# Side-chain swaps in a nanobody against CutA

The target is the divalent-cation tolerance protein CutA from an Acidobacteriota bacterium: MTDNASDKKIVFTTSGTKEEAEDIAWALVERKLAACVNIVALTSIFRWKNEIESSPEFLLIIKTTAAAFERVRDAIKELNSYEMPECIQLPIEAGSEVYLKWIAESVE

The starting nanobody, numbered sequentially like the target: EVQLVESGGGLVQPGGSLRLSCAASGFTGSNQLIAWFRQAPGKEREGVSGIFTYFGSTYYADSVKGRFTISSDNAKNTVYLQMNSLRPEDTAVYYCARIARSFGSPLDQKYVDYWGKGTLVTVSS

Computed backbone of the complex, before any changes:
Amino acid sequence: MTDNASDKKIVFTTSGTKEEAEDIAWALVERKLAACVNIVALTSIFRWKNEIESSPEFLLIIKTTAAAFERVRDAIKELNSYEMPECIQLPIEAGSEVYLKWIAESVE
Amino acid sequence: EVQLVESGGGLVQPGGSLRLSCAASGFTGSNQLIAWFRQAPGKEREGVSGIFTYFGSTYYADSVKGRFTISSDNAKNTVYLQMNSLRPEDTAVYYCARIARSFGSPLDQKYVDYWGKGTLVTVSS
Repeated sequence: MTDNASDKKIVFTTSGTKEEAEDIAWALVERKLAACVNIVALTSIFRWKNEIESSPEFLLIIKTTAAAFERVRDAIKELNSYEMPECIQLPIEAGSEVYLKWIAESVE
Repeated sequence: EVQLVESGGGLVQPGGSLRLSCAASGFTGSNQLIAWFRQAPGKEREGVSGIFTYFGSTYYADSVKGRFTISSDNAKNTVYLQMNSLRPEDTAVYYCARIARSFGSPLDQKYVDYWGKGTLVTVSS
């Protein structure tokens, strides 16, 4: 496992309730699939069955590694109650060395 | 193929109890939002109770709190609704449903993507 910024990733998923968001976040950290999960309340605007909807949701910002991504994706598919949960990966271009190392040490 | 099959409906006296079952199959994830809705004659369909099957969080309409209990047996892929202290106003067709998105209101039928056929509950003296 390499400890540079390109090996660490941010993954986004969303949940409609704070309870589910927290449950998913706890599971990801407990399974060592994420070092940290931030949960942010937000408003989503999207198309649903040809109508534009506006609804409150919760964004999970998941700090993990490239090596763990497929397991994170599979866990989100398993645990997120949405039929088609958001699961997108973003690169981390740079970060503090200590923080990036901590991510690597926290994820298996 | 996703299937939701209800059972356990019937005729019961006021104050009695019934247990509804929803056999849920064909889902790919472990955590599903499964809910019971009911429709009384001449009324709109309304949410009764819901459960996140993996994590176990539960939700109840105010009209049934304290009398109904929702639960899940994941080994059997079945969600149960235990209905105690039944009243004539609980008479309705009860539908099991999967809610595809739970936007702040986990009992909102707008986002139901699968419905069962329903099971009739009649509470009469």

All structures here are computational predictions, and every outcome comes from scoring their interfaces, not from measurement.

## D113S

Problem: The starting nanobody is the first template, meaning the best design so far. What does replacing its CDR3 Asp113 with serine do?

Solution: The swap is predicted to improve binding. Asp113 sits near the target's Glu83, also negative, whereas serine hydrogen-bonds to it, probably turning repulsion into attraction. Binder residues Arg98 and Ala100 also gain contacts. D113S enters the template.

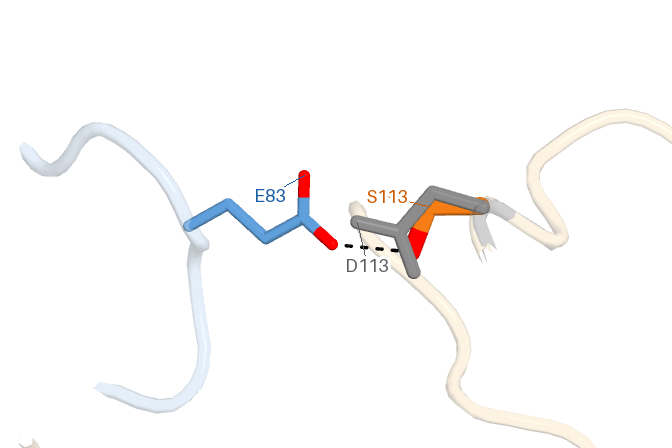
D113S beside Glu83, with the old side chain gray, the new one orange and target residues blue. Here and below, any dashes link polar atoms that lie close in one sampled model; the text counts only contacts that most of the models share.

## Y59G

Problem: What happens when CDR2 loses the Tyr59 side chain?

Solution: Predicted binding is essentially unchanged, so the template stays. The hydrogen bond to the target's Glu19 disappears, as do a packing contact and a salt bridge elsewhere. The tyrosine's bond appears dispensable.

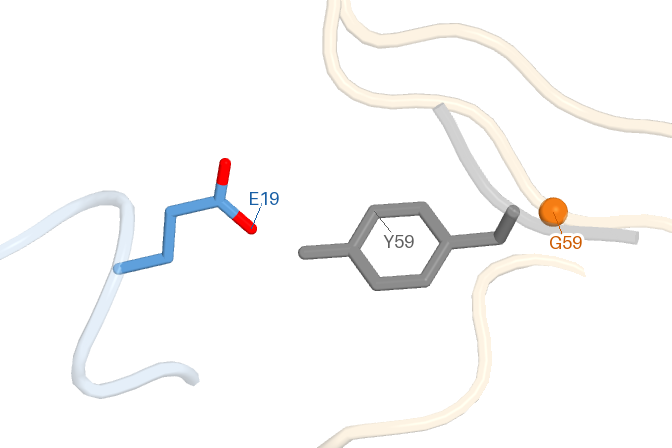
Y59G beside the target's Glu19.

## A100L

Problem: How does leucine compare with alanine at CDR3 position 100?

Solution: Leucine is inferior by the score and is dropped. It packs against the target's Trp48 and Glu83, but alanine's backbone hydrogen bond with Glu83 is lost, along with the bond from binder Ser113. Extra bulk may push these partners apart.

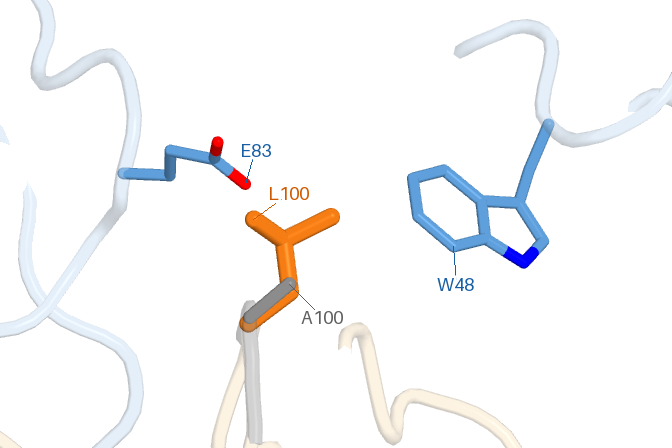
A100L with target residues Trp48 and Glu83.

## F103D

Problem: What follows when aspartate replaces Phe103 in CDR3?

Solution: Binding is predicted to improve, and F103D joins the template. Phenylalanine rests against the target's Phe46, Ser55 and Glu57, while aspartate only grazes Gly16, Ser55 and Pro56. The binder's Ser102 backbone gains a hydrogen bond to target Tyr82, though Ser113 loses its bond. Perhaps the loop settles better without the ring, but the contacts give no clear explanation.

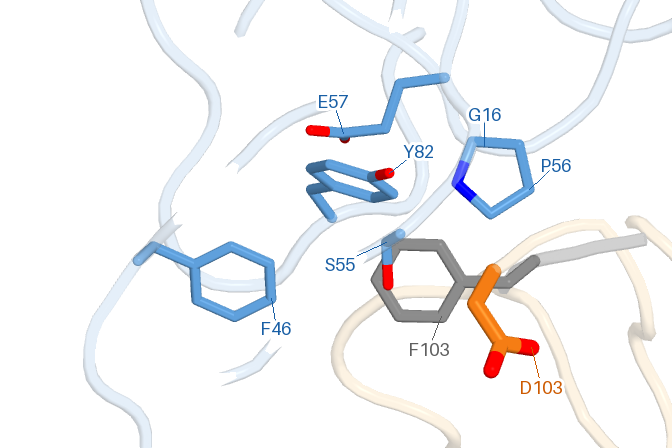
F103D amid target residues Gly16, Phe46, Ser55, Pro56, Glu57 and Tyr82.

## F52Y

Problem: Does adding a hydroxyl to CDR2's Phe52 matter?

Solution: The mutant is level with the template by the score and is not adopted. Tyrosine keeps the ring's packing against the target's Glu20 and Ser81 and adds a hydrogen bond to Thr17. That bond may only repay the cost of shedding water.

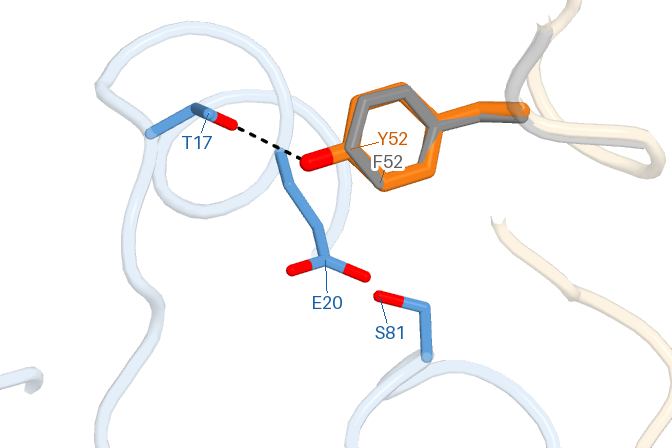
F52Y with target residues Thr17, Glu20 and Ser81.

## F52I

Problem: How does isoleucine fare at the same position?

Solution: It is predicted to impair binding greatly, so Phe52 stays. Isoleucine touches the target's Glu20 but misses Ser81. Neighboring contacts rearrange, and binder residues Asn31 and Tyr59 lose hydrogen bonds to target Glu20 and Glu19. Since both aromatic residues work, this site probably needs a flat ring.

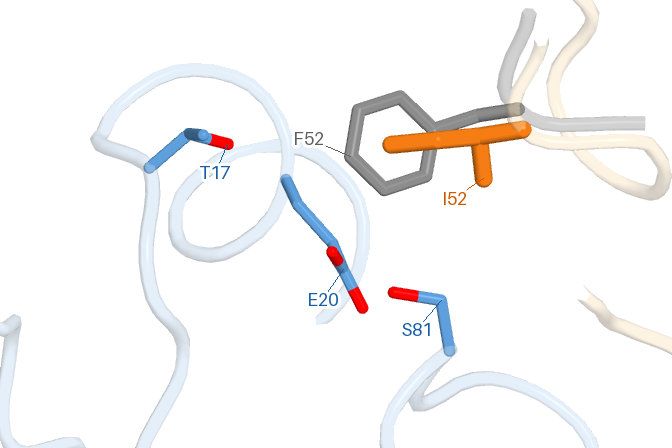
F52I near the target's Thr17, Glu20 and Ser81.

## A100K + D103E

Problem: What do lysine at 100 and glutamate at 103 do together in CDR3?

Solution: By the score, this mutant is far inferior and is discarded. Lys100 forms a salt bridge with the target's Glu83 but gives up the backbone bond, as leucine did. Glu103 hydrogen-bonds to target Ser55, while binder Gly104 and Tyr111 lose contacts with target Gly16 and Phe46. Longer side chains may displace the loop, though neither swap can be blamed alone.

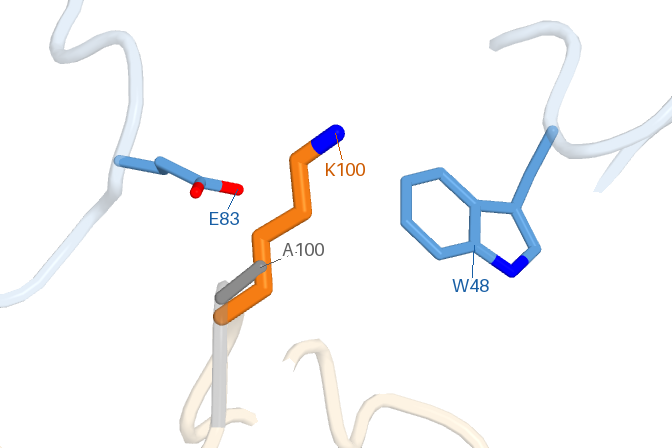
A100K with target residues Trp48 and Glu83.

## R101K + S102R

Problem: How does CDR3 respond to lysine at 101 and arginine at 102?

Solution: The pair is predicted to impair binding severely, leaving the template unchanged. Lys101 retains arginine's salt bridge with the target's Glu57 and hydrogen-bonds to Tyr82, but no longer lies against Trp48. Arg102 touches target Thr17 and loses serine's backbone bond to Tyr82. Binder Gly104 and Tyr111 again lose contacts. Either swap could be responsible.

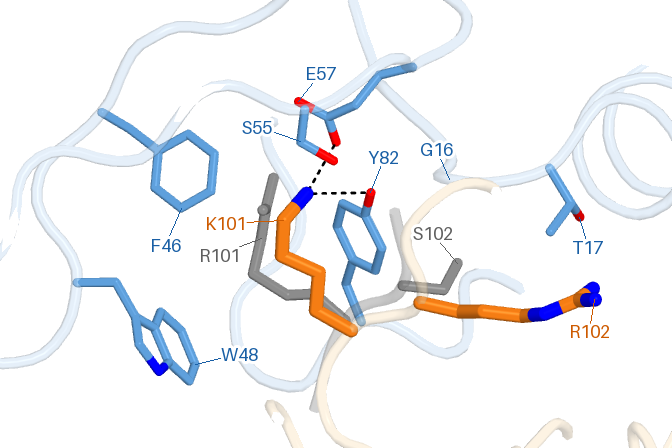
R101K + S102R among target residues Thr17, Phe46, Trp48, Glu57 and Tyr82.

## T28V

Problem: What does trading the hydroxyl of CDR1's Thr28 for a methyl do?

Solution: The score is about the same, and Thr28 stays. Valine packs against the target's Lys77, which threonine only brushes, and binder Ser113 regains its hydrogen bond. This position seems peripheral.

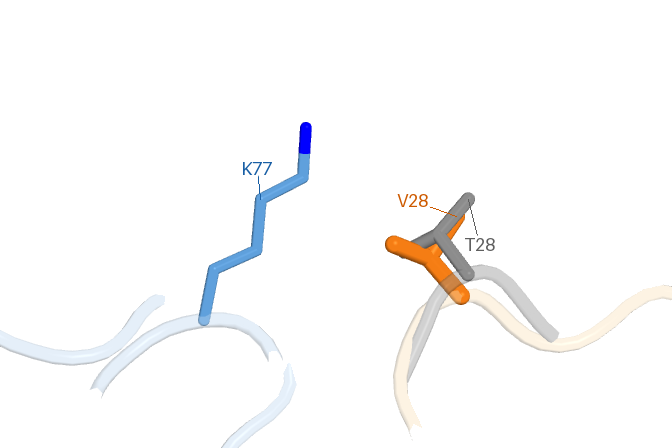
T28V beside the target's Lys77.

## F55V

Problem: What is the effect of valine in place of CDR2's Phe55?

Solution: Predicted binding is greatly impaired, so Phe55 remains. Its ring covers Asp23, Ile24 and Leu79 on the target's helices, whereas valine scarcely reaches Asp23. Binder neighbors Phe52, Tyr54 and Tyr59 lose contacts too, despite gains elsewhere. The ring probably anchors CDR2 on a hydrophobic patch.

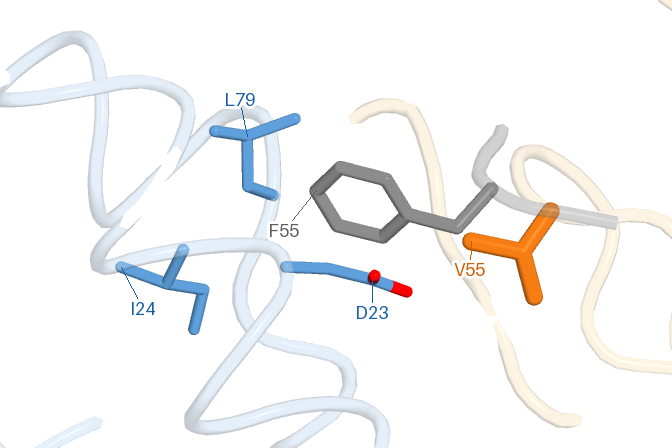
F55V with target residues Asp23, Ile24 and Leu79.

## G29R + S102V

Problem: How does arginine at CDR1 position 29 combine with valine at CDR3 position 102?

Solution: The combination is far inferior by the score and is set aside. Gly29 hardly meets the target, while arginine hydrogen-bonds to the backbone of its Asn80, Tyr82 and Glu83. Val102 packs against target Gly16 and Thr17, but the backbone bonds of binder positions 102 and 104 vanish. Arginine's new bonds may not offset a disturbed loop, though the swaps cannot be separated.

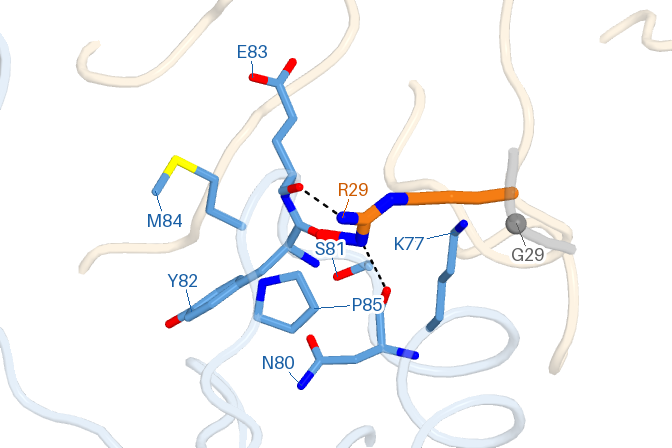
G29R near target residues Asn80, Tyr82, Glu83 and Pro85.

## Y54G

Problem: What does glycine do in place of CDR2's Tyr54?

Solution: Glycine is predicted to impair binding and is not kept. Tyrosine hydrogen-bonds to the target's Arg31 and rests on Leu79, while glycine makes no lasting contact. Bonds gained by binder Ser30 and Ser113 apparently cannot compensate.

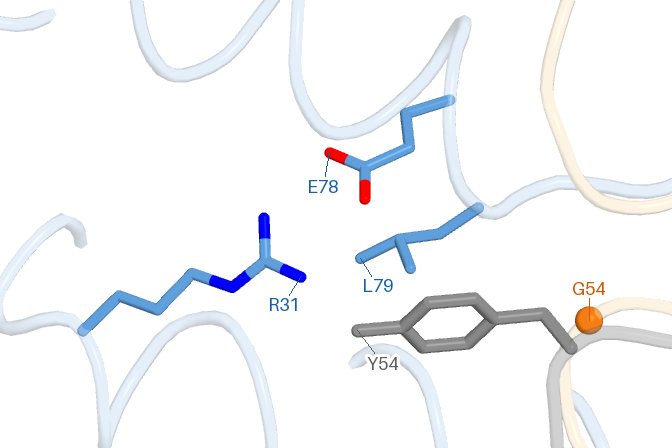
Y54G with target residues Arg31, Glu78 and Leu79.

## S57I + G104S

Problem: What comes of isoleucine at CDR2 position 57 with serine at CDR3 position 104?

Solution: The score rates this mutant inferior, so the template stands. Ile57 still touches the target's Glu19 but cannot supply serine's hydrogen bond, and binder Tyr59 loses its bond there too. Ser104 lacks glycine's backbone bond with target Gly16. Leaving Glu19 without these partners may hurt, but neither swap is isolated.

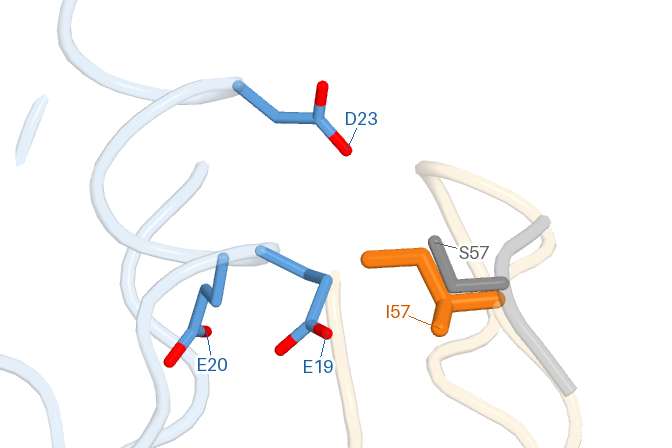
S57I near the target's Glu19, Glu20 and Asp23.

## S57R + P106V

Problem: What about arginine at 57, paired with valine for CDR3's Pro106?

Solution: Together they are predicted to improve binding, and both enter the template. Arg57 gives up serine's hydrogen bond but still packs against the target's Glu19 and forms a salt bridge with Asp23. Val106, like proline, only skims target Thr17. Binder Ser113 regains its bond, while Gly104 loses its own, which is thus apparently not essential. The salt bridge is a plausible cause, but valine may contribute.

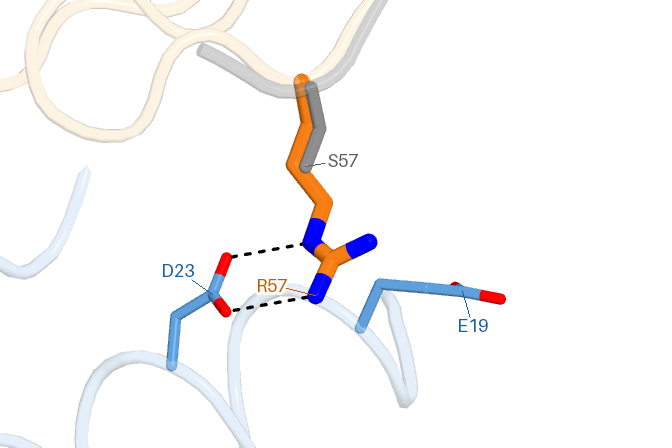
S57R with target residues Glu19 and Asp23.

## G29Y

Problem: How does tyrosine fare in place of CDR1's Gly29?

Solution: The mutant is inferior by the score, and glycine stays. Tyrosine finds no stable partner, and binder Ser30 loses its backbone hydrogen bond with the target's Glu78. Glycine may permit a loop shape that large residues disfavor.

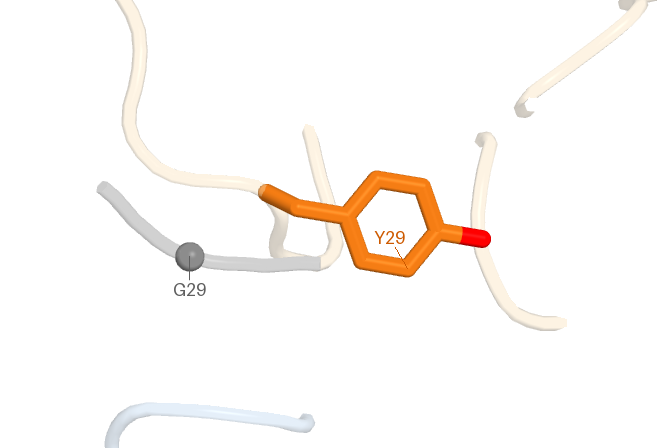
G29Y, with the old binder laid onto the new pose and no target residue close enough to draw.

## Y54D

Problem: What does aspartate do at CDR2 position 54?

Solution: It is predicted to impair binding sharply, so Tyr54 is retained. The contacts with the target's Arg31 and Leu79 disappear, and the new carboxylate sits near Glu78. Repulsion on top of lost packing would explain why this costs more than glycine.

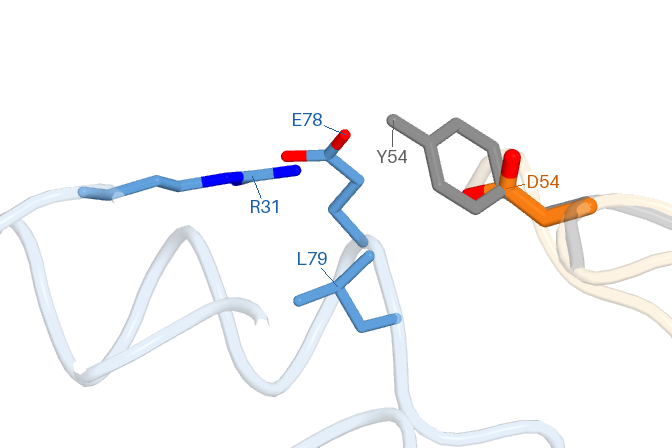
Y54D near the target's Arg31, Glu78 and Leu79.

## R57F

Problem: How does phenylalanine compare with Arg57 in CDR2?

Solution: Phenylalanine is far inferior by the score, so arginine stays. The ring packs against the target's Glu19, but the salt bridge with Asp23 goes, as does the one between binder Arg98 and target Glu83. This single swap suggests that the acidic patch prefers positive charge to hydrophobic bulk.

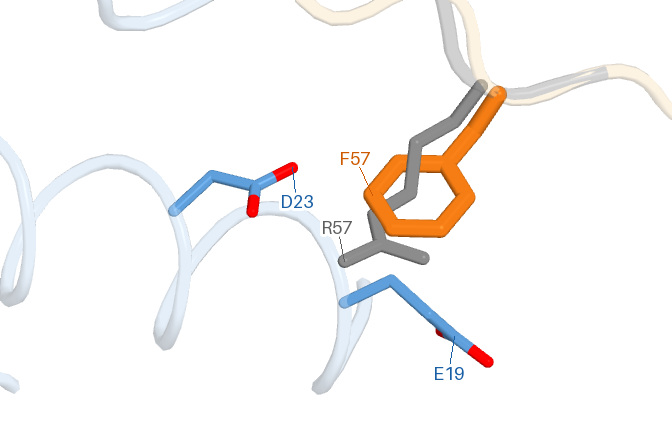
R57F with target residues Glu19 and Asp23.

## K110Y

Problem: What changes when tyrosine replaces Lys110 in CDR3?

Solution: Predicted binding holds about steady, and the template keeps lysine. Tyrosine trades the salt bridge with the target's Glu53 for hydrogen bonds with Glu53, Lys49 and the Trp48 backbone, and packs against Trp48. The two arrangements seem to be worth about the same.

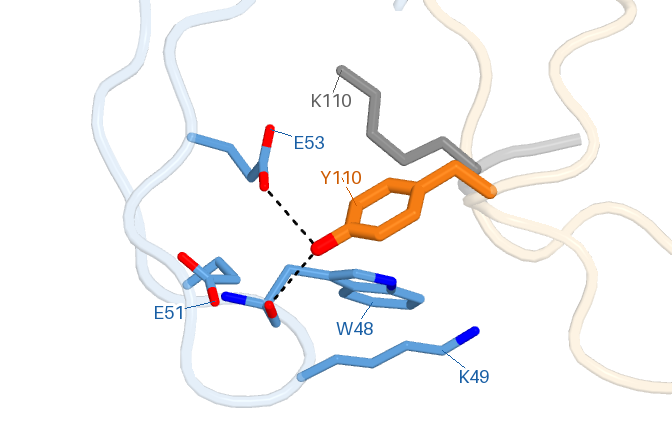
K110Y with target residues Trp48, Lys49, Glu51 and Glu53.

## What CutA wants from a binder

The best design carries S57R + F103D + P106V + D113S. It is far superior to the start by the score, with a confidently predicted interface.

Its sequence: EVQLVESGGGLVQPGGSLRLSCAASGFTGSNQLIAWFRQAPGKEREGVSGIFTYFGRTYYADSVKGRFTISSDNAKNTVYLQMNSLRPEDTAVYYCARIARSDGSVLDQKYVSYWGKGTLVTVSS

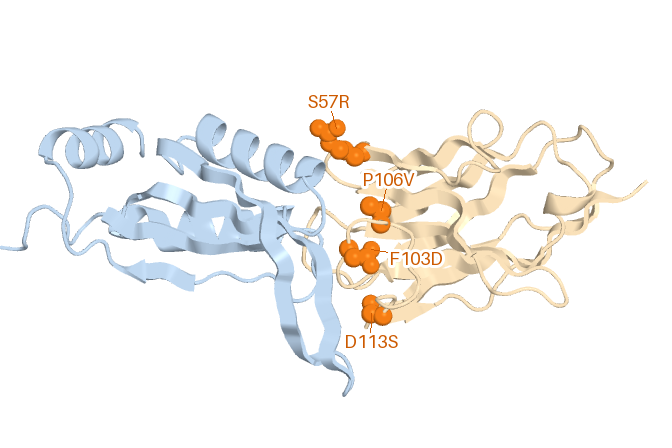
The final complex, with the target pale blue, the binder pale orange and side chains that differ from the start as orange spheres.

On the target's helices, the predictions favor aromatic CDR2 residues: phenylalanine or tyrosine at 52 against Glu20 and Ser81, tyrosine at 54 against Arg31 and Leu79, and phenylalanine at 55 over Ile24 and Leu79. They also favor arginine at 57 facing the target's Asp23. In CDR1, they prefer glycine at 29, beside Ser30 and Asn31, which hydrogen-bond to the target's Glu78 backbone.

In CDR3, they favor small Ala100 and neutral Ser113 at the target's Glu83, and aspartate over phenylalanine at 103. Binder Arg101 and Ser102, changed only in double mutants, look worth keeping for their contacts with target Trp48, Glu57 and Tyr82. Binder positions 28, 59 and 110 tolerate the swaps tried.

The predictions disfavor acidic side chains beside the target's Glu78 or Glu83, removing the rings at binder positions 52, 54 and 55, and adding bulk at 29 or 100, where backbone hydrogen bonds appear to be at stake.